# An antibody Fv against a bacterial DNA repair methyltransferase

The starting design was an antibody Fv that sat across a helix and a neighbouring loop of its target, a bacterial methylated-DNA--protein-cysteine methyltransferase. Nothing here was measured: the structures and the effects on binding are all computational predictions.

Target sequence: MLQQTFTEKVYRIVARIPEGKVMTYGQVAVLAGSAGAARAVGMCMKNNPDTTIVPCHRVVASNGDLTGYSGGQGVKTKKEKLLSEGVIFDGERVDLDESQWTIE

Starting design: VH: EVQLVESGGGLVQPGGSLKLSCAASGFTFSRYFMNWVRQAPGKGLEWVARIASKTYTQDTYYADSVKDRFTISRDDSKNTAYLQMNNLKTEDTAVYYCARFETNGLEGIEYWGQGTLVTVSS VL: QTVVTQEPSLTVSPGGTVTLTCGSSTGQVEKFPYSNWVQQKPGQAPRGLIGSWDIEFSGTPARFSGSLLGGKAALTLSGVQPEDEAEYYCLLIGLGTFVFGGGTKLTVL

Here is the predicted structure of the unmutated complex.
């Protein structure tokens, strides 16, 4: 029987977000099987032990803001990482029309 | 055209130190994570260490067997990764490979150097 | 301490099909973000075959495929050739550390 915790599902989903793209916390929560668990996804990102394998900087708020449950990383560092990867911004927010990844 | 060339191996006594180099060419070195993987004679592969790219502030990770004795580093201006090995033990005897970590949907180690032999013997 | 387990050896006839497996002592391999398959022919440096569980690297012959199978990573060779005689390592890509399996010696007879 395959057993993954919610945290493990979140990390596996986030790990697959391509360079240059983002997902929202709510989008990740839905894919991890728990719609409405965006806050819990934020805690998973804060507690992430290896950002080089699970690129938590690629998870953003539903309006493209870099703030929220991105706790363990500064917003400036998060923006720098996303810009270097080719993520498109509108001011301080990610332009989700250009840069949001949809698995479909 | 991706090339990784290790150097700096040799014979060293237990307790000694050695620094390995991995010269890279054929790709934008600063964008890639680099790994060291070793293989004791007649044995399997053992992951040793990795260093992240510039985007990830060159964060480092180590196998428990080498933590606090080995230090991975990189100089992106020279396209070179390094492995400083201190307090060497006979169980560190191996061929040491430099390897590039793939990302963006291909996560894994695709490209390897030819290796450099480190022998720790009293 | 995580142990990654592979069959120590397997034998297959030329043209045959063989599946190598890779399991984890800590449970199902899906607890790891990724797996990777590496080939090492006698006297040669390793090369990667499969990344991200099931994605062939650009130089990987089409007869190699990766998959997830009942909580294990799997490498399937269909239409095995004599040059596929090699040792095959599974790498489980963890958070922080990576762990190789012990390797499977594939003999083509």
């Amino acid at each position: 029987m395959l057993q993954q915790t919610f945290t493990e599902k979140v990390y596996r989903i986030v790990a697959r977000i391509p360079e240059g793209k983002v997902m929202t916390y709510g989008q990740v929560a839905v894919l991890a099987g728990s719609a409405g668990a965006a806050r819990a996804v934020g805690m998973c990102m804060k507690n992430n032990p290896d950002t080089t394998i699970v690129p938590c900087h690629r998870v953003v708020a539903s309006n493209g803001d870099l703030t929220g449950y991105s706790g363990g990383q500064g917003v400036k560092t998060k923006k720098e990482k996303l810009l270097s990867e080719g993520v498109i911004f509108d001011g301080e927010r990610v332009d989700l029309d250009e840069s949001q990844w949809t698995i479909e | 055209e991706v090339q990784l060339v290790e150097s700096g191996g040799g014979l060293v006594q237990p307790g000694g130190s050695l620094k390995l180099s991995c010269a890279a060419s054929g790709f934008t070195f600063s964008r890639y994570f680099m790994n060291w993987v070793r293989q004791a004679p007649g044995k399997g592969l053992e992951w040793v260490a990795r260093i992240a790219s510039k985007t990830y502030t060159q964060d480092t990770y180590y196998a428990d067997s080498v933590k606090d004795r080995f230090t991975i580093s990189r100089d992106d201006s020279k396209n070179t990764a390094y492995l400083q090995m201190n307090n060497l033990k006979t169980e560190d005897t191996a061929v040491y490979y430099c390897a590039r970590f793939e990302t963006n949907g291909l996560e894994g180690i695709e490209y390897w150097g030819q290796g450099t032999l480190v022998t720790v013997s009293s | 301490q995580t142990v990654v387990t592979q069959e120590p050896s397997l034998t297959v006839s030329p043209g045959g099909t063989v599946t190598l497996t890779c399991g984890s002592s800590t449970g199902q391999v899906e607890k790891f973000p990724y797996s990777n398959w590496v080939q090492q022919k006698p006297g040669q440096a390793p090369r990667g075959l499969i990344g991200s569980w099931d994605i062939e690297f650009s130089g990987t012959p089409a007869r190699f495929s990766g998959s997830l199978l009942g909580g294990k990573a799997a490498l399937t060779l269909s239409g095995v050739q004599p040059e596929d005689e090699a040792e095959y390592y599974c790498l489980l890509i963890g958070l922080g550390t990576f762990v190789f399996g012990g390797g499977t010696k594939l003999t083509v007879l």

Residues are numbered sequentially along each chain, without an antibody numbering scheme. Light CDR1 ran from the target's N-terminus along the helix carrying Glu8, Arg12 and Ala15. Light CDR3 and the heavy chain gathered around the target loop from Pro49 to Ile53. There, target Asp50 formed a salt bridge with heavy Arg50, while target Ile53 lay among mostly hydrophobic side chains from both chains.

## Light CDR1 and the target's N-terminal region

With the first candidate, light Glu30Phe/Ile93Leu, predicted affinity fell. Light Glu30 had rested against target Arg12 and hydrogen-bonded through its backbone to Gln4, and light Ile93 had touched target Ile53. The candidate could not be placed reliably, so neither change could be singled out. The starting design remained the baseline, the best design so far.

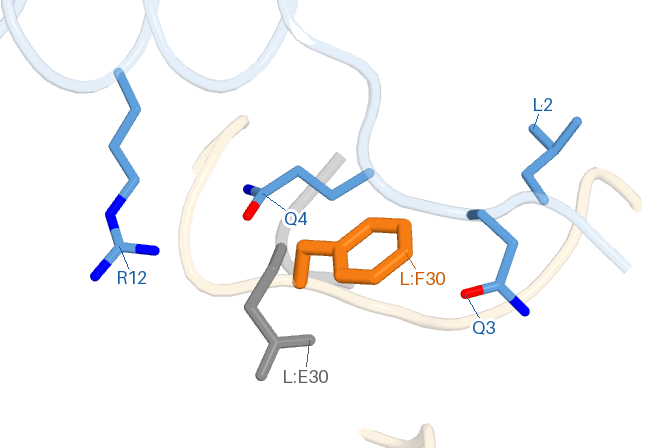
Light Glu30Phe, with the old side chain in gray, the new one in orange, and target Leu2, Gln3, Gln4 and Arg12 in blue. In every panel, a dashed line is a polar contact in that particular model; a bond that most other predictions lack is treated as absent in the text.

Light Gln28Ser/Tyr34Phe was predicted to outperform the baseline by a wide margin. Light Ser28 stayed against target Leu2 but gave up the glutamine's hydrogen bonds to the Leu2 and Gln3 backbone. Light Phe34 kept its ring on target Ala15 and Ile53 without the bond to the Ala15 backbone. Nearby, light Glu30 gained a salt bridge to target Arg12, while heavy Asn104 lost its packing against target Glu19. The smaller serine may have let the loop settle more favourably, though the contacts hardly explain so large a gain. Both changes were carried forward.

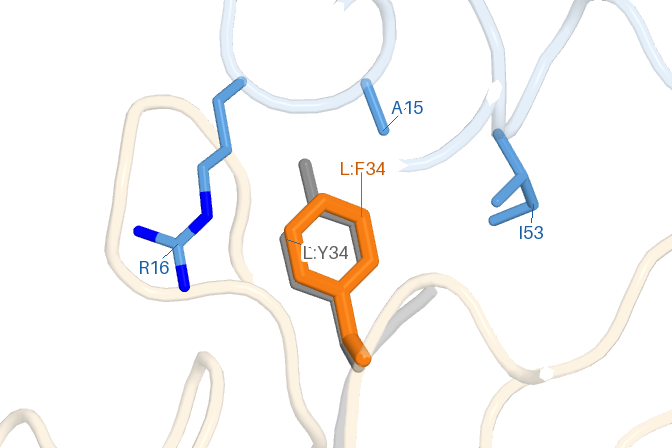
Light Tyr34Phe beside target Ala15, Arg16 and Ile53.

## Around the target's Asp50 loop

When it came to light Gly96Tyr/Phe98Trp, modelled binding got much worse. The backbone of light Gly96 had hydrogen-bonded to target Asp50, and light Phe98 had leaned on target Ile53. No dependable structure emerged, but the added bulk plausibly crowded this close approach.

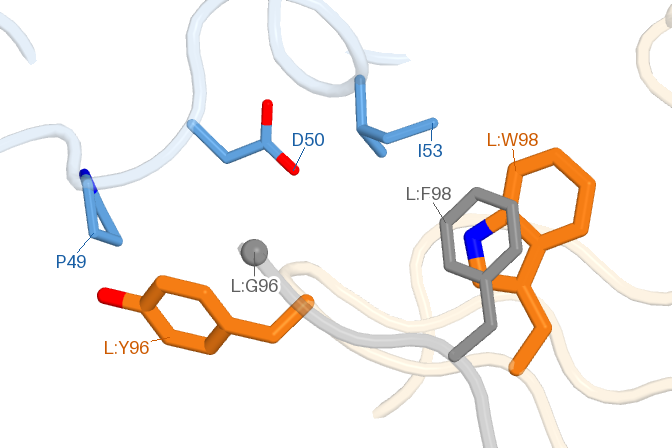
Light Gly96Tyr/Phe98Trp with target Pro49, Asp50 and Ile53.

By the calculations, heavy Phe33Tyr/Tyr56Thr with light Ser52Lys/Leu95Tyr likely weakened binding a great deal. Heavy Tyr56 had covered target Thr51, Thr52 and His57 and hydrogen-bonded to Arg58, whereas threonine only grazed Lys81. Light Tyr95 reached target Val54 but lost the leucine's contact with Asp50. Heavy position 33 still met target Thr52, and light position 52 stayed marginal to target Arg16. Heavy Asp59 gained a hydrogen bond to target Thr51, but heavy Arg50 and Phe101 came away from target Ile53. Poorer packing around the loop seems the likeliest cause.

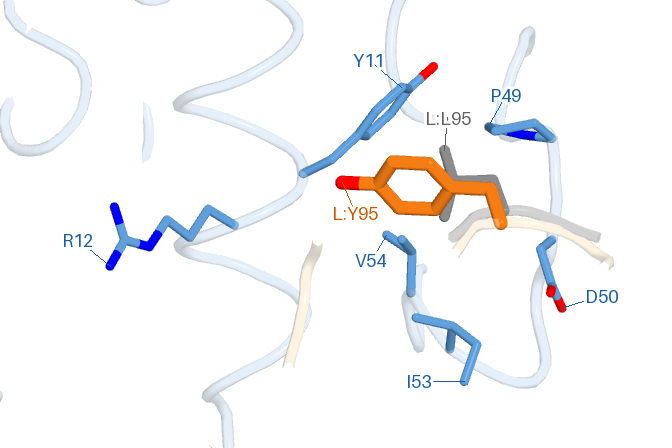
Light Leu95Tyr among target Tyr11, Arg12, Pro49, Asp50, Ile53 and Val54.

With heavy Arg50Gly and light Gly96Arg, expected affinity dropped sharply. Both original residues had bonded to target Asp50, and heavy Arg50 had also engaged target Thr52 and Ile53. The new arrangement was uncertain, but an arginine on the light chain apparently could not stand in for the one removed from the heavy.

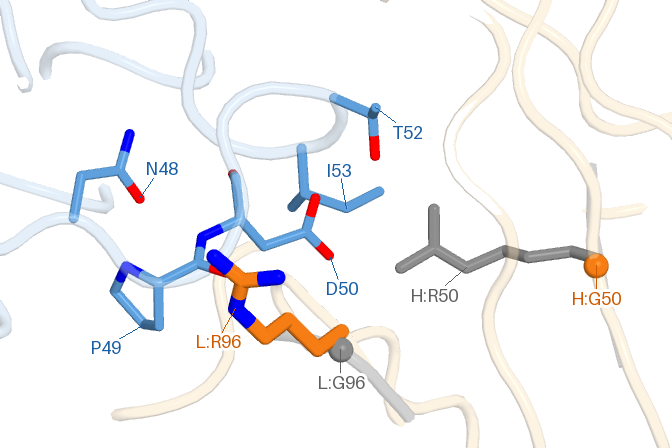
Heavy Arg50Gly and light Gly96Arg, laid onto the earlier pose, with target Asn48, Pro49, Asp50, Thr52 and Ile53.

## The helix face and the adjoining loop

Heavy Glu107Thr with light Glu30Ser/Lys31Gly/Trp53Thr was predicted to roughly match the baseline. Light Ser30 traded the contacts with target Gln4 and Arg12 for a hydrogen bond to Glu8, and light Gly31 replaced packing on that glutamate with a backbone bond. Heavy position 107 and light position 53 stayed peripheral. Light Asp54 picked up a salt bridge to target Arg12, light Phe34 also met that arginine, and heavy Asn104 regained its packing on target Glu19, while light Pro33 left target Ile53. Gains and losses seemed to cancel, and the changes were not kept.

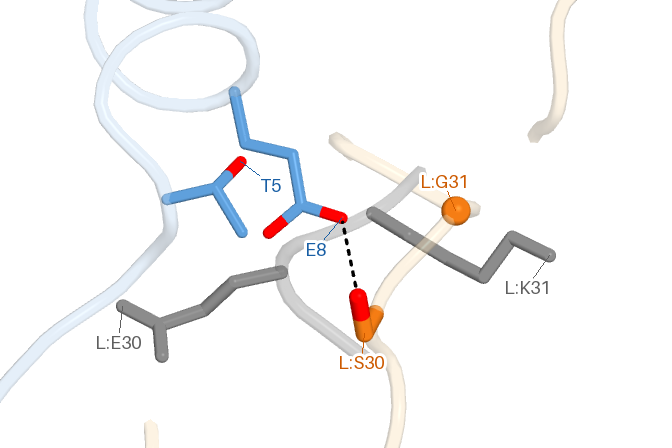
Light Glu30Ser/Lys31Gly near target Thr5 and Glu8, with the old binder laid onto the new pose.

As for light Ser28Ile/Phe34Val, computed binding became far poorer. Light Ser28 had touched target Leu2, and the light Phe34 ring had spanned target Ala15 and Ile53. Valine may have been too short for that span, or isoleucine too bulky beside the N-terminus; there was no trustworthy structure to decide between them.

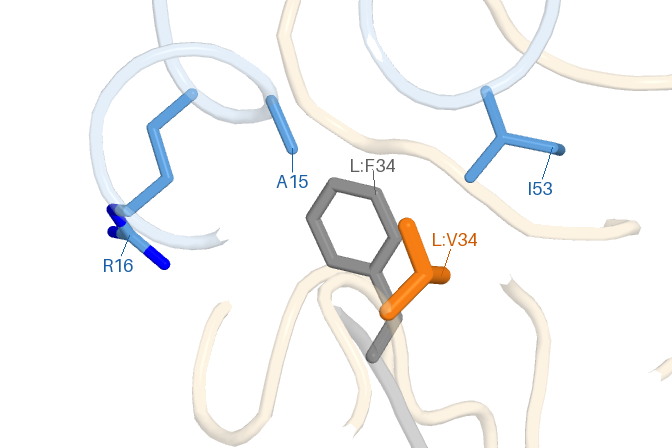
Light Phe34Val beside target Ala15, Arg16 and Ile53.

The modelling suggested that heavy Tyr56Arg with light Leu95Trp greatly diminished binding. The changes replaced the ring lying across target Thr51, Thr52 and His57 and enlarged the leucine fitted among target Tyr11, Pro49, Asp50 and Ile53. The new contacts were unresolved. As in the earlier candidate that altered both sites, the original shapes probably fitted better.

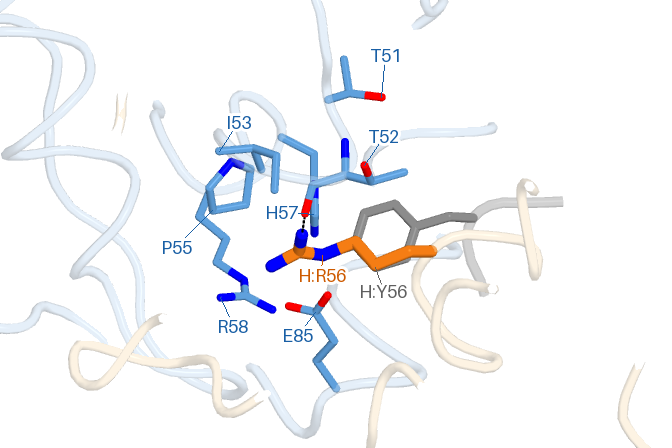
Heavy Tyr56Arg with target Thr51, Thr52, His57, Arg58 and their neighbours.

With light Gly96Arg/Phe98Arg, predicted affinity decreased steeply, and no convincing complex formed. Although target Asp50 is acidic, light Gly96 had bound it through the backbone, where a long side chain may not fit. Arginine at light position 98 would also have put a charge where a phenyl ring had met target Ile53.

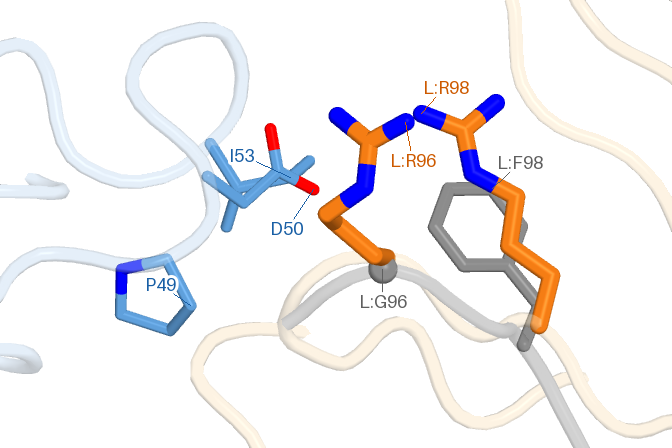
Light Gly96Arg/Phe98Arg with target Pro49, Asp50 and Ile53.

Light Lys31Thr/Trp53Asp was computed to be a far better binder than the baseline. The tryptophan had only brushed target Arg12 and Arg16, whereas light Asp53 formed salt bridges with both. The backbone of light Phe32 now bonded to target Arg12, and that of light Pro33 to both arginines, although light Glu30 lost its salt bridge. Light Thr31 touched target Glu8 much as the lysine had. The contacts point to the aspartate, a natural partner for this basic patch, though it was not tested alone. This candidate became the baseline.

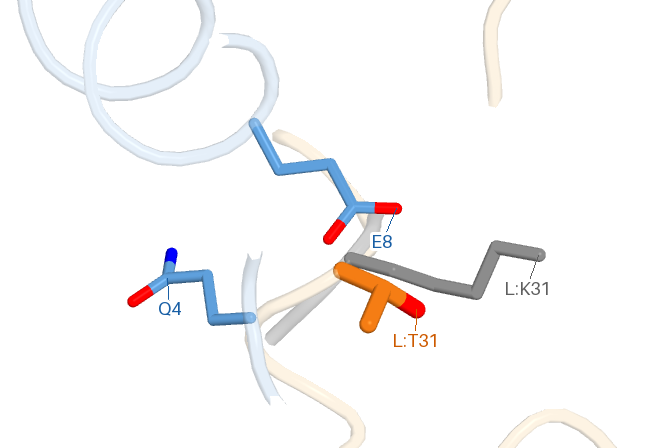
Light Lys31Thr beside target Gln4 and Glu8.

When it came to heavy Phe33His with light Thr31Lys/Phe34Tyr/Glu56Arg, modelled binding improved. Where threonine had simply touched target Glu8, light Lys31 now formed a salt bridge with it, lay along Gln3 and Gln4, and bonded to the Gln3 backbone. Light Tyr34 restored the hydrogen bond to target Ala15, and light Ser28 gained a backbone bond with target Leu2. Heavy His33 kept the contact with target Thr52, and light position 56 still had no steady partner. The light-chain gains presumably outweighed some loosening on the heavy side, where Arg50 and Tyr61 lost packing and Asn104 lost its bond to the backbone of target Glu19. All four changes were carried forward.

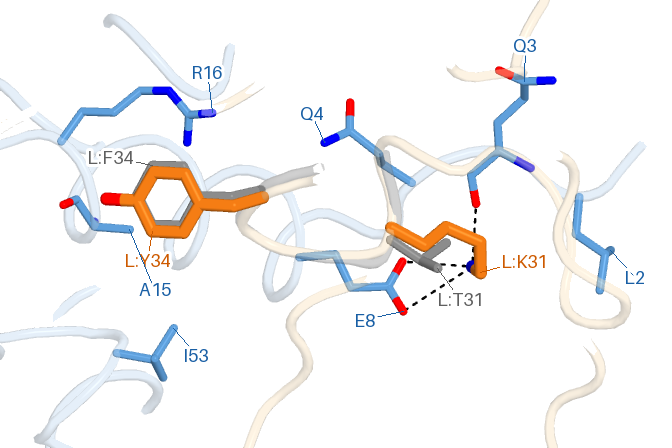
Light Thr31Lys/Phe34Tyr with target Leu2, Gln3, Gln4, Glu8, Ala15, Arg16 and Ile53.

## Heavy CDR2 and the light-chain loops

By the calculations, heavy Tyr56His with light Val29Asp likely cost a great deal of affinity. Heavy His56 stayed on target Thr51 and Thr52 and added a hydrogen bond to Thr51, but no longer reached His57. Light position 29 went from skimming target Arg12 to skimming Glu8, a like charge for aspartate. Light Ser28 lost its hold on target Met1 and Leu2, and light Glu30 its backbone bond to target Gln4. Either end of the interface could have been responsible.

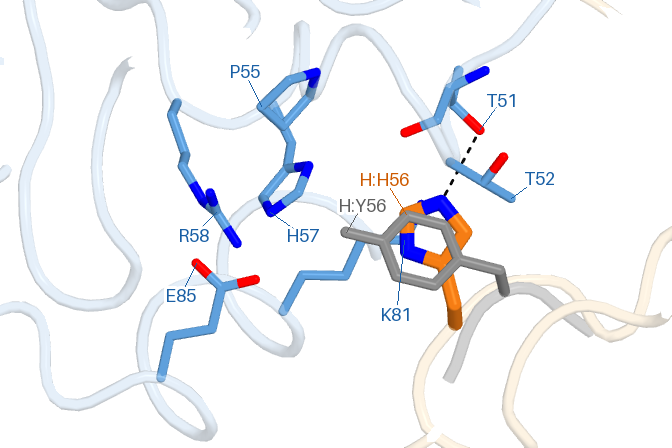
Heavy Tyr56His with target Thr51, Thr52, Pro55, His57, Arg58, Lys81 and Glu85.

With heavy Ala52Asp/Phe101Leu and light Ser28Asp/Phe32Asn, expected affinity fell a long way. Heavy Ala52 had sat at the edge of target Thr52 and heavy Phe101 against target Ile53, while the two light residues had made backbone bonds to target Leu2 and Arg12. With so many changes and no reliable placement, the cause stayed open.

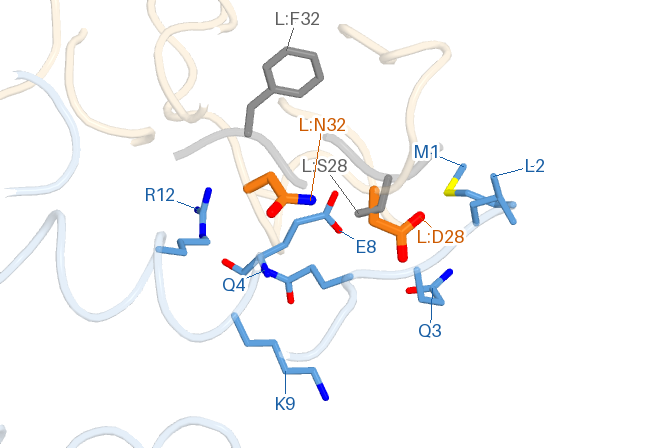
Light Ser28Asp/Phe32Asn, laid onto the earlier pose, with target Met1 to Gln4, Glu8, Lys9 and Arg12.

Against heavy Ala52Tyr with light Pro33Asp, the baseline was predicted to be much the better binder. Light Pro33 had touched target Ile53 while offering its backbone to Arg12 and Arg16. The candidate's geometry was unsettled, but losing the proline may have loosened that loop, and tyrosine may not have fitted where alanine just reached target Thr52.

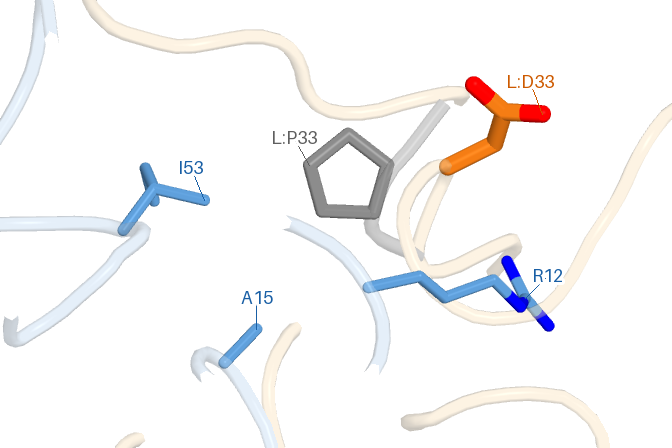
Light Pro33Asp, laid onto the earlier pose, with target Arg12, Ala15 and Ile53.

As for heavy Arg50Ser with light Leu95Asp, computed binding got far worse, with no credible complex to inspect. Target Asp50 would have lost its salt-bridge partner and gained an acidic neighbour, in a largely hydrophobic niche that the leucine had filled. Either effect could account for the result.

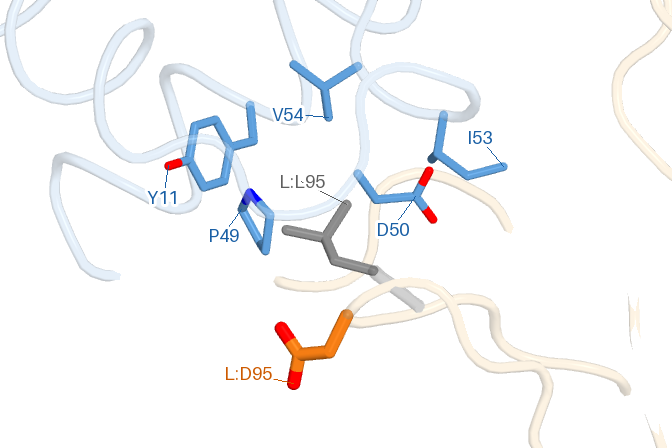
Light Leu95Asp, laid onto the earlier pose, among target Tyr11, Pro49, Asp50, Ile53 and Val54.

The modelling indicated that heavy Glu110Asp with light Lys31Thr strongly diminished binding. Light Thr31 kept only the packing on target Glu8, losing the salt bridge and the contacts with Gln3 and Gln4. Heavy Asn104, light Glu30 and light Tyr34 also lost interactions with target Glu19, Gln4 and Ile53, respectively. Threonine had been acceptable earlier, when the lysine it replaced merely touched Glu8, so the lysine's value probably depended on its surroundings. Heavy position 110 had no steady target contact either way, though an indirect effect remains possible.

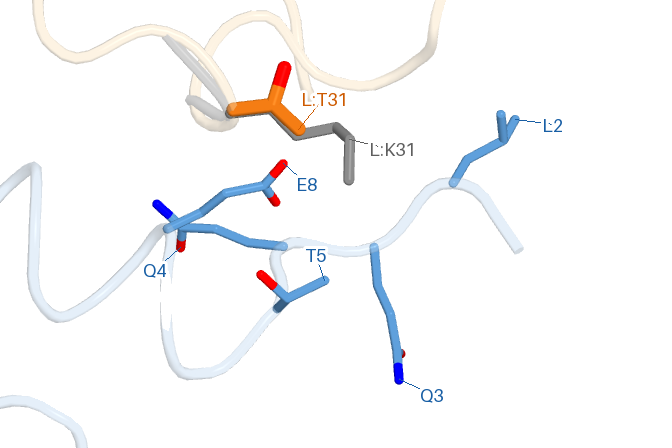
Light Lys31Thr with target Leu2, Gln3, Gln4, Thr5 and Glu8.

## The interface as a whole

The best design overall was the candidate that brought in heavy Phe33His with light Thr31Lys/Phe34Tyr/Glu56Arg. It was predicted to bind far better than the start, with a confidently modelled interface. Its net differences from the start were heavy Phe33His and light Gln28Ser/Trp53Asp/Glu56Arg.

Final design: VH: EVQLVESGGGLVQPGGSLKLSCAASGFTFSRYHMNWVRQAPGKGLEWVARIASKTYTQDTYYADSVKDRFTISRDDSKNTAYLQMNNLKTEDTAVYYCARFETNGLEGIEYWGQGTLVTVSS VL: QTVVTQEPSLTVSPGGTVTLTCGSSTGSVEKFPYSNWVQQKPGQAPRGLIGSDDIRFSGTPARFSGSLLGGKAALTLSGVQPEDEAEYYCLLIGLGTFVFGGGTKLTVL

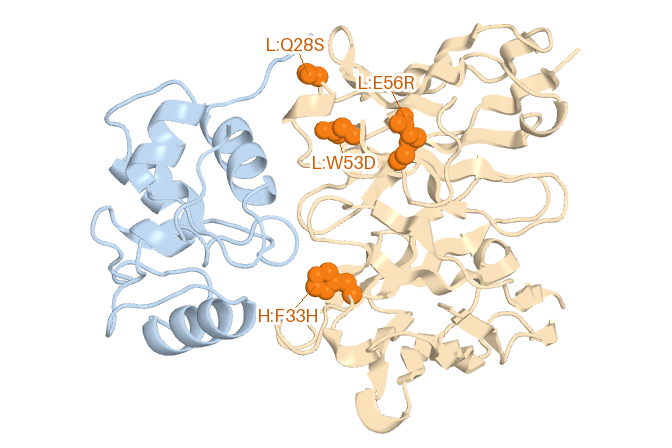
The whole final complex, with the target in pale blue, the binder in pale orange and the side chains that differ from the start as orange spheres.

Because changes always came in groups, the preferences of single positions are inferences. At the target loop, the predictions favour holding Asp50 with heavy Arg50, heavy Tyr61 and the backbone of light Gly96. They favour surrounding target Ile53 with hydrophobic side chains: heavy Phe101 and light Pro33, Ile93, Leu95 and Phe98. Tyrosine suits heavy position 56, and either phenylalanine or tyrosine suits light position 34.

Along the helix, the predictions favour complementary charges, with light Asp53 facing target Arg12 and Arg16, and light Lys31 where it can reach both Glu8 and the target's N-terminal backbone. A small serine suits light position 28. They argue against removing heavy Arg50, replacing heavy Tyr56, putting bulk or charge at light positions 95, 96 and 98, or introducing aspartate at light positions 28, 29 and 33.